User: The target is antibiotic biosynthesis monooxygenase from Microbacteriaceae.

Target sequence: MVFANVGTLGTLPGRRDELVALLTRPSDELASIGCLRYDVGVAHDHPDTVFVAELWMSQEAHAASLGLPSVRAAIEEAMPLLSGEMGGFRFDVVGSPLADGLAP

Starting minibinder sequence: SLPEAVAQAEEAMDRLLSSHARRYRARKARQNGGTVAEGDEAELQRFLREQREEFDRALAEAVRNGDDLAIFMAGVIEFFQNLN

The predicted pose of the binder on its target:
Amino acid sequence: MVFANVGTLGTLPGRRDELVALLTRPSDELASIGCLRYDVGVAHDHPDTVFVAELWMSQEAHAASLGLPSVRAAIEEAMPLLSGEMGGFRFDVVGSPLADGLAP
Amino acid sequence: SLPEAVAQAEEAMDRLLSSHARRYRARKARQNGGTVAEGDEAELQRFLREQREEFDRALAEAVRNGDDLAIFMAGVIEFFQNLN
């Protein structure tokens, strides 16, 4: 079942753009292991928060992504940027009103 | 370097524990009309101590085994994300 991971990552003051740059590096590896969508967002009234919305073919595909060298590198580089504020929700996708939401 | 990676992991853990404590206290204060009950504070302190002790042991093991510290910390981060 398609798996969603939607949440926030807090950064230290002034480090938001650095985290955005890390998370938006081009990657063909994510799609090859079952990532359907990976969006990174910001809001002007939340200057120390990065928003992430991910869709995966399955929860298992999401878990397996942690083994990718590019993902490990991003985590290592991100750690000194993180404030420790974080949150979000994980859920199974039960439907999509747009016909191509679950199929490329 | 390994010493820098270990220090970054320890600093990240400090920030994760501090963030959790702030959220816990804010939630408990809302439930109790603006204050944190003594029992809730004791529970928090026990949790923080237990998580730090587990982290210290697990990090030392990961270093001894030559484990990938980014993967190690990804598991730590995921744990705190799931505490909501």
């Amino acid at each position: 079942m398609v798996f969603a991971n939607v949440g926030t990552l807090g950064t230290l003051p002034g480090r938001r753009d650095e985290l955005v740059a890390l998370l938006t590096r081009p990657s063909d590896e994510l799609a090859s292991i079952g990532c359907l969508r990976y969006d990174v967002g910001v809001a002007h009234d939340h200057p120390d928060t990065v928003f992430v919305a991910e869709l995966w073919m399955s929860q298992e595909a999401h878990a397996a992504s942690l083994g990718l060298p590019s993902v490990r590198a991003a985590i290592e580089e991100a750690m000194p940027l993180l404030s420790g504020e974080m949150g979000g929700f994980r859920f199974d996708v039960v439907g999509s009103p747009l016909a191509d939401g679950l199929a490329p | 370097s390994l010493p820098e990676a270990v220090a970054q992991a320890e600093e990240a853990m400090d920030r994760l524990l501090s963030s959790h404590a702030r959220r816990y206290r804010a939630r408990k204060a809302r439930q109790n009309g603006g204050t944190v009950a003594e029992g809730d504070e004791a529970e928090l302190q026990r949790f923080l101590r237990e998580q730090r002790e587990e982290f210290d042991r697990a990090l030392a093991e990961a270093v001894r085994n030559g484990d990938d510290l980014a993967i190690f910390m990804a598991g730590v981060i995921e744990f705190f994300q799931n505490l909501n």

All structures and effects on binding here are computed, not measured.

Does Q8F make this a better binder?

Expert: No, it is predicted to be a worse one. Q8, in the binder's helix 1, rests against target P80. With phenylalanine there, the complex cannot be modelled reliably, so the cause is unclear. The starting design remains the incumbent.

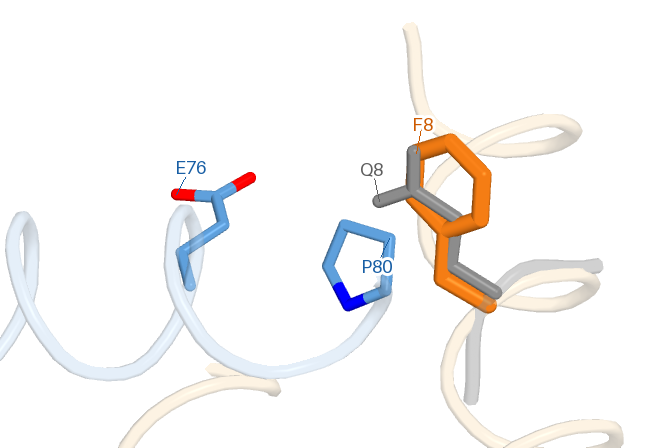
Q8F near target E76 and P80, with the old side chain gray, the new one orange and target residues blue. Here and below, any dashes link polar atoms that lie close in one sampled model; the text goes by what most predictions agree on, which may be fewer bonds.

User: What is the net effect of Q8K with N82H?

Expert: A predicted gain in binding. K8 gives up the contact with target P80 and finds no steady partner. In helix 3, N82 hydrogen-bonds to target R90, whereas H82 bonds to target N5 and lies against G88, F89 and R90. Binder E78 also gains a salt bridge to target R90, and binder Q81 gains hydrogen bonds to the target backbone at T8 and G87. The histidine ring may seat the helix better on these strands, though neither mutation is tested alone. Both carry forward.

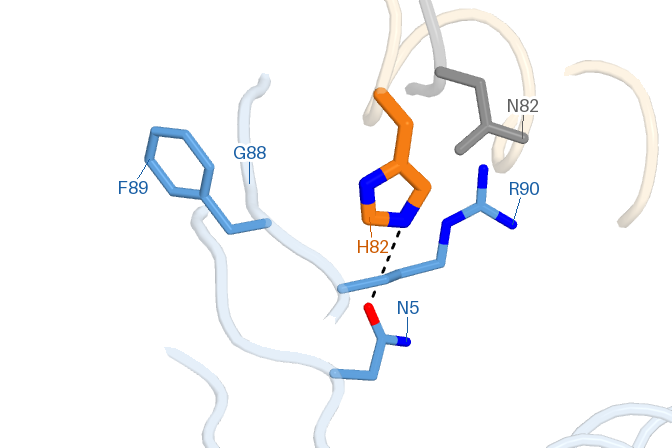
N82H with target N5, G88, F89 and R90.

User: Tighter or looser binding after D68N and E78Y?

Expert: Much looser, by prediction, with no dependable placement of the binder. In the incumbent, loop residue D68 pairs with target R72, and E78 with target R90. Removing both negative charges plausibly costs both salt bridges.

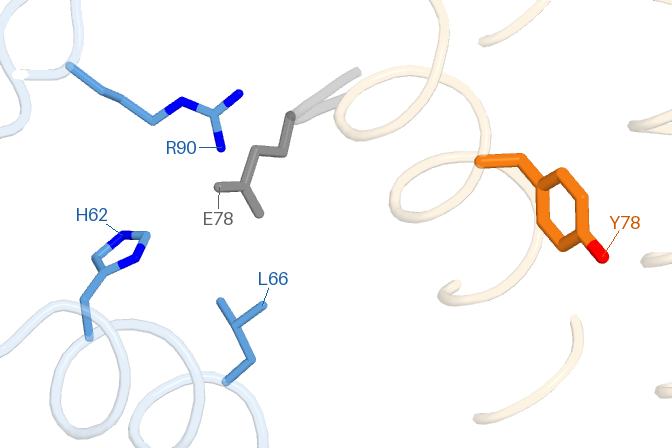
E78Y overlaid on the incumbent's pose, with target H62, L66 and R90.

User: Is the variant with L16S and Q81H predicted to bind more strongly?

Expert: No, far more weakly, and its position is uncertain. Binder L16 covers target G84 and M86, while Q81 touches target M86 and hydrogen-bonds to the nearby backbone. Serine offers little nonpolar surface, and histidine may not reproduce glutamine's bonds. Either could be responsible.

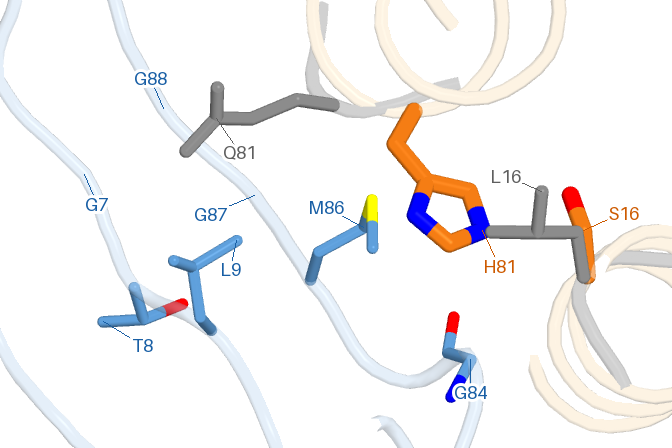
Q81H and L16S overlaid on the incumbent's pose, with target T8, G84, M86 and G87.

User: Rate R15N with M73S as a change to binding.

Expert: Very harmful, the predictions suggest, leaving no trustworthy complex. Binder R15 lies against target L12 and S83 and bonds to the backbone of M79 and L82. Binder M73 meets target M79. The shorter replacements probably sacrifice both arginine's reach and methionine's hydrophobic contact.

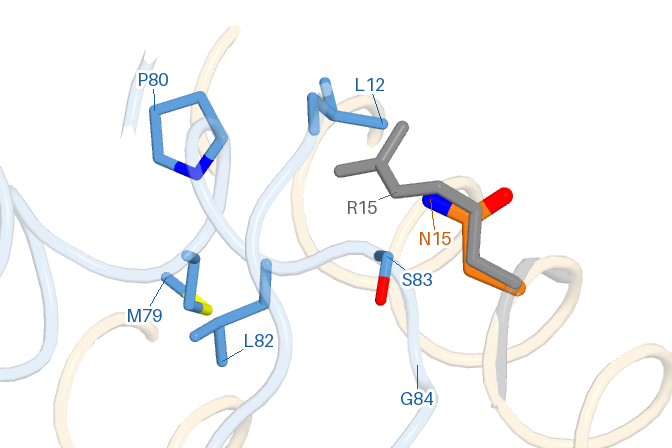
R15N overlaid on the incumbent's pose, with target L12, M79, L82 and S83.

User: Do A70V and H82R make a better binder?

Expert: No, a worse one in the predictions. Binder A70 touches target E76, and valine extends that contact to R72 and I75. R82, however, loses histidine's contacts with target N5, G88 and F89 and puts a positive charge beside R90. Binder Q81 also loses its bond to target T8. These losses and the repulsion may outweigh any added packing.

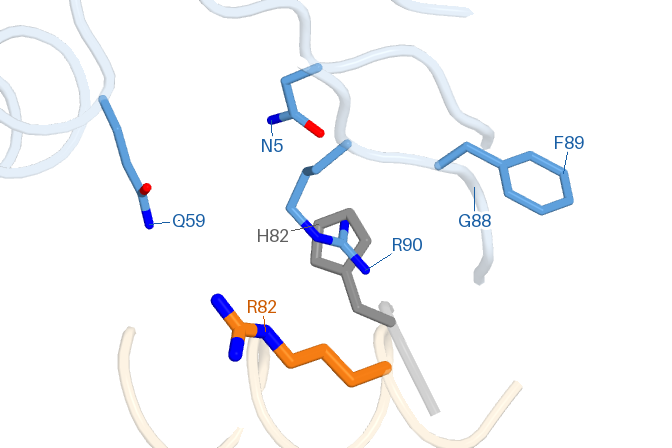
H82R with target N5, G88, F89 and R90.

User: What is the net effect of L16Y on the incumbent?

Expert: A large predicted loss, with no reliable bound arrangement. Leucine fits against target G84 and M86, and tyrosine's bulky, polar-tipped ring may not suit so close an approach.

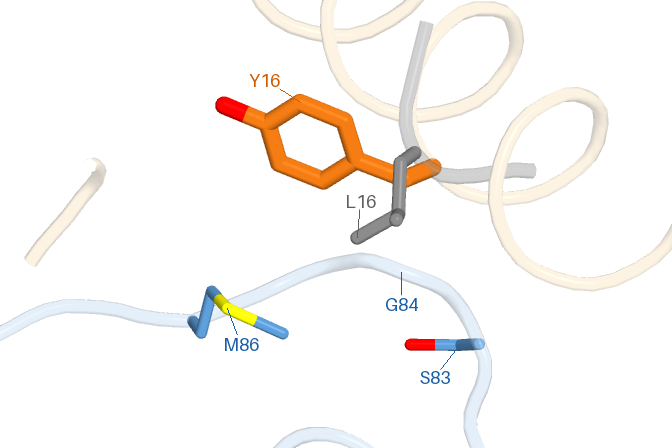
L16Y with target S83, G84 and M86.

User: Tighter or looser after L16V and D68T?

Expert: Far looser is the expectation, and the new contacts cannot be established. Valine may fall short of target G84 and M86, which leucine reaches, while threonine lacks aspartate's charge for target R72. This step cannot separate the two effects.

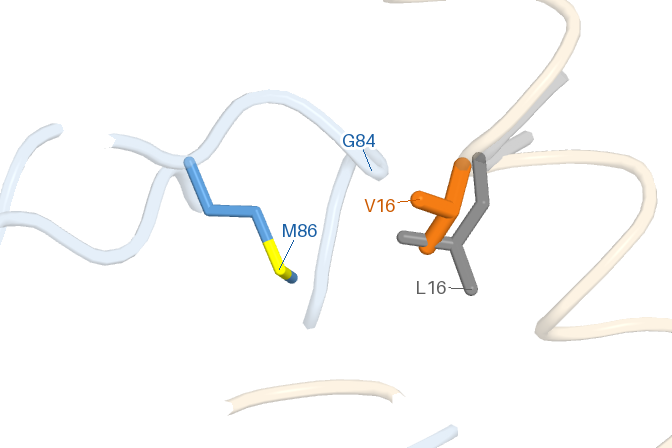
L16V with target G84 and M86.

User: Is the variant with I71V and F80S predicted to bind more strongly?

Expert: No, much more weakly, without a settled position. Binder I71 leans on target R72, and F80 only grazes target M86. Such modest contacts do not explain so large a drop.

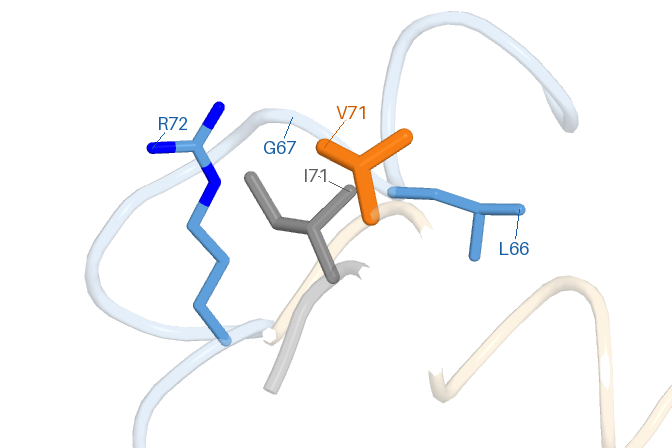
I71V with target L66, G67 and R72.

User: How would you rate R15A with A70L?

Expert: Most likely very harmful to predicted binding, and no credible complex emerges. Alanine cannot make arginine's hydrogen bonds to the target backbone at M79 and L82. Leucine may also crowd the target helix where binder A70 meets target E76.

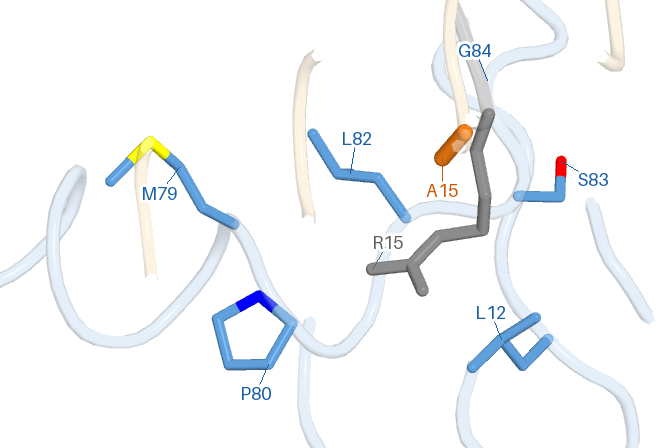
R15A with target L12, M79, L82 and S83.

User: Do L16F and I77L improve the binder?

Expert: No, it is predicted to be far worse, with its placement unresolved. Binder L16 and I77 both press on target M86. The replacements remain hydrophobic, which suggests that shape matters at one or both positions.

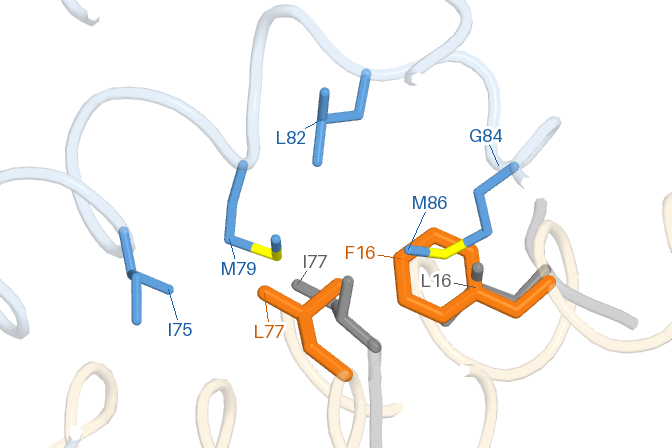
L16F and I77L with target I75, M79, L82, G84 and M86.

User: What is the net effect of R23Y?

Expert: A large loss in computed binding, with no convincing pose. Binder R23 only brushes target E85 and M86 in the incumbent, so its contacts offer little explanation.

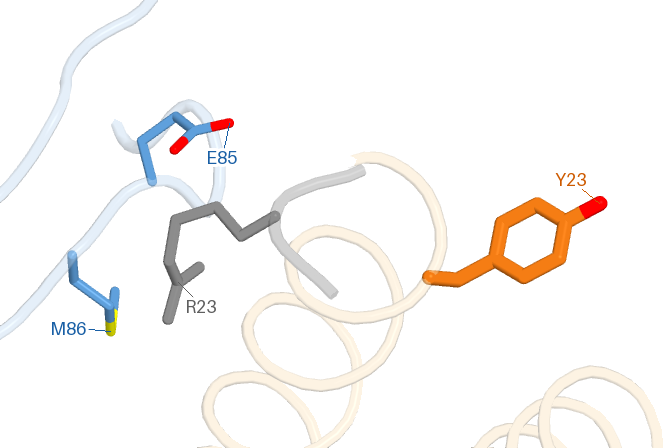
R23Y overlaid on the incumbent's pose, with target E85 and M86.

User: Tighter or looser with E78G and F80D?

Expert: Much looser as modelled, and the docking is uncertain. Glycine removes the salt bridge to target R90 and may destabilize helix 3. Aspartate puts a charge where phenylalanine lightly touches target M86. Either mutation could contribute.

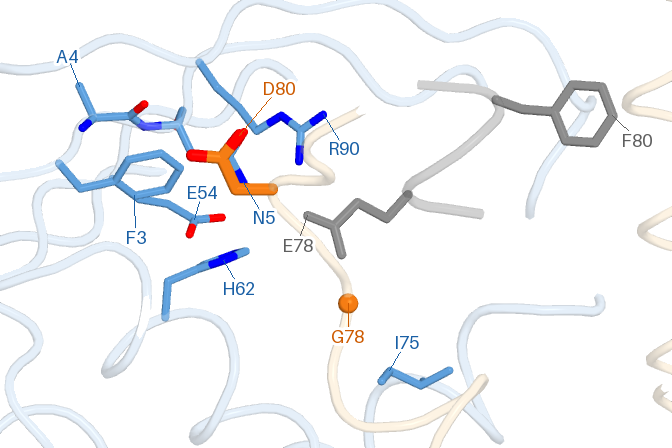
F80D and E78G overlaid on the incumbent's pose, with target residues including N5, E54, H62 and R90.

User: Is the D68V variant predicted to bind more strongly?

Expert: No, far more weakly, with no well-defined complex. Valine cannot replace aspartate's salt bridge to target R72. As a lone mutation, it suggests that this loop position needs a polar, preferably acidic, side chain.

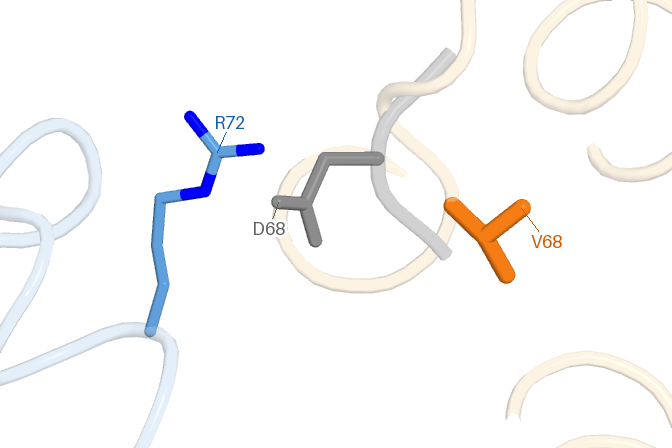
D68V with target R72.

User: Rate S19K as a change to binding.

Expert: Very harmful, according to the prediction. Binder S19 sits close against target G84 and E85, hydrogen-bonding to both backbones and to the E85 side chain. Lysine might seem a good partner for that glutamate, but the variant cannot be placed reliably. There is probably too little room for it.

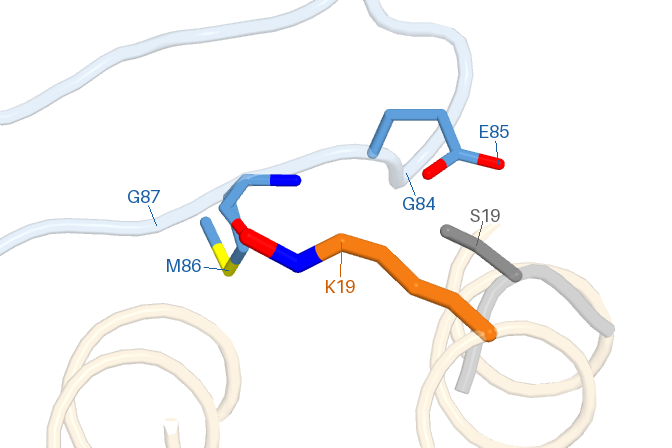
S19K with target G84, E85, M86 and G87.

User: Do R23Q and I71Q make a better binder?

Expert: Yes, they are predicted to. Binder position 23 still skims target E85 and M86, and position 71 still rests on target R72. Binder D68 adds packing against that arginine, while S19 trades its bonds to the target's G84 backbone and E85 side chain for one to the S83 backbone. Glutamine may suit the charged surroundings of target R72 better than isoleucine, but this step isolates neither mutation. Both join the incumbent.

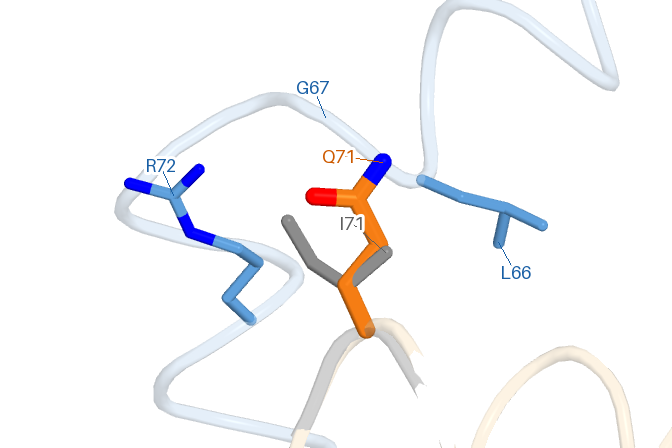
I71Q with target L66, G67 and R72.

User: What is the net effect of Q71I with E78Q?

Expert: A large predicted loss. The restored isoleucine keeps the contact with target R72, and Q78 still touches target R90 but forms no salt bridge. The missing charge is a plausible cause, though the reversal at binder position 71 may share the blame.

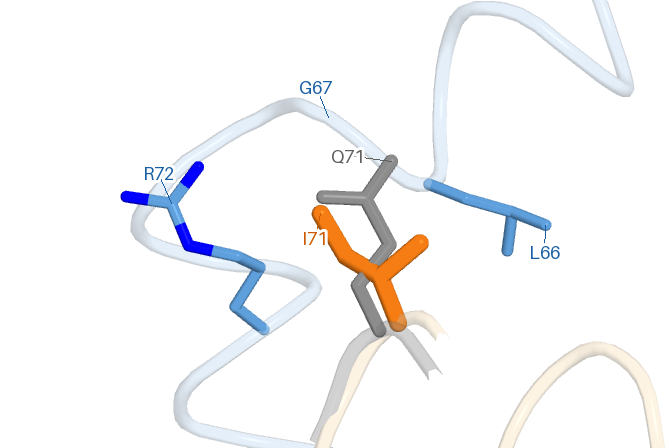
Q71I with target L66, G67 and R72.

User: Tighter or looser after D68Q?

Expert: Looser, by prediction. Glutamine stays against target R72 without the salt bridge, and binder Q71 loses its own contact there. Polarity alone appears not to substitute for aspartate.

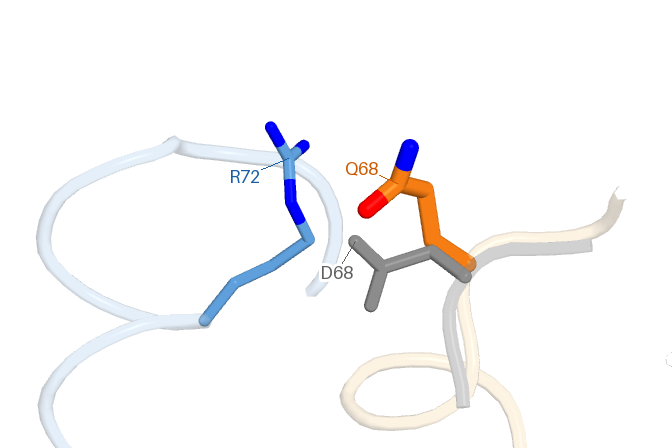
D68Q with target R72.

User: Is the S19G variant predicted to bind more strongly?

Expert: Yes, much more strongly. Serine bonds to the target backbone at S83 and E85, whereas glycine makes only glancing contact with that loop. Elsewhere, binder A12 now meets target M79, R15 meets target P80, and R22 bonds to the target's S83 backbone, although L16 leaves target G84. Removing the side chain may let helix 1 settle more snugly, which also fits the result with lysine. S19G is kept.

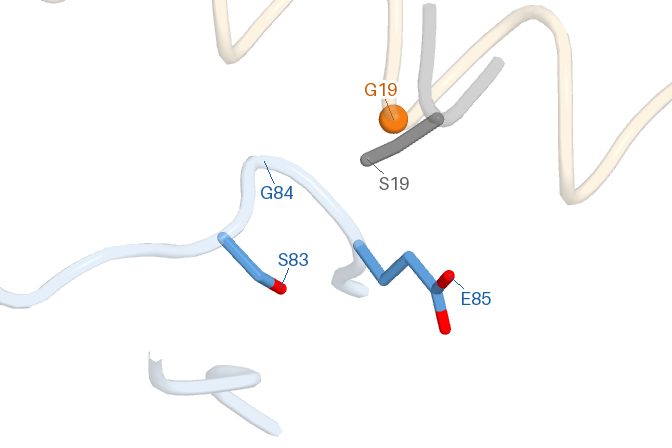
S19G with target S83, G84 and E85.

User: Which design is best overall?

Expert: The one carrying Q8K, S19G, R23Q, I71Q and N82H. It is predicted to bind far better than the start, and its interface is modelled with confidence.

Final sequence: SLPEAVAKAEEAMDRLLSGHARQYRARKARQNGGTVAEGDEAELQRFLREQREEFDRALAEAVRNGDDLAQFMAGVIEFFQHLN

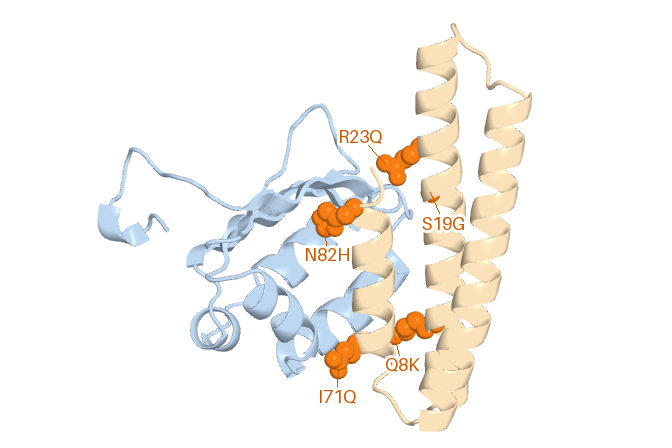
The whole final complex, with the target pale blue, the binder pale orange and side chains that differ from the start as orange spheres.

User: What does this target want from a binder?

Expert: On binder helix 1, the predictions favor glycine at 19, facing the target's S83 to E85 loop, and leucine at 16 against target M86. Long polar side chains surround them: R15 bonds to the target backbone at M79 and L82, and Q23 to that of M86, while K8 and R22 pair with target E76 and E85, respectively, in the final model.

In the binder's loop and helix 3, they favor aspartate at 68 for target R72, with A70 and Q71 alongside. Binder M73, A74 and I77 supply nonpolar contact with target M79, L66, I75 and M86. Q81 and H82 hydrogen-bond to the target's strands. Glutamate at 78 seems worth keeping, although it is only ever changed alongside another mutation, and its salt bridge is not among the final contacts.

The predictions argue against large side chains at binder position 19, aromatic rings at 8, 16 or 23, and losing the charge at 68. On the weaker evidence of paired mutations, they also discourage shortening R15 or L16 and placing a positive charge beside target R90.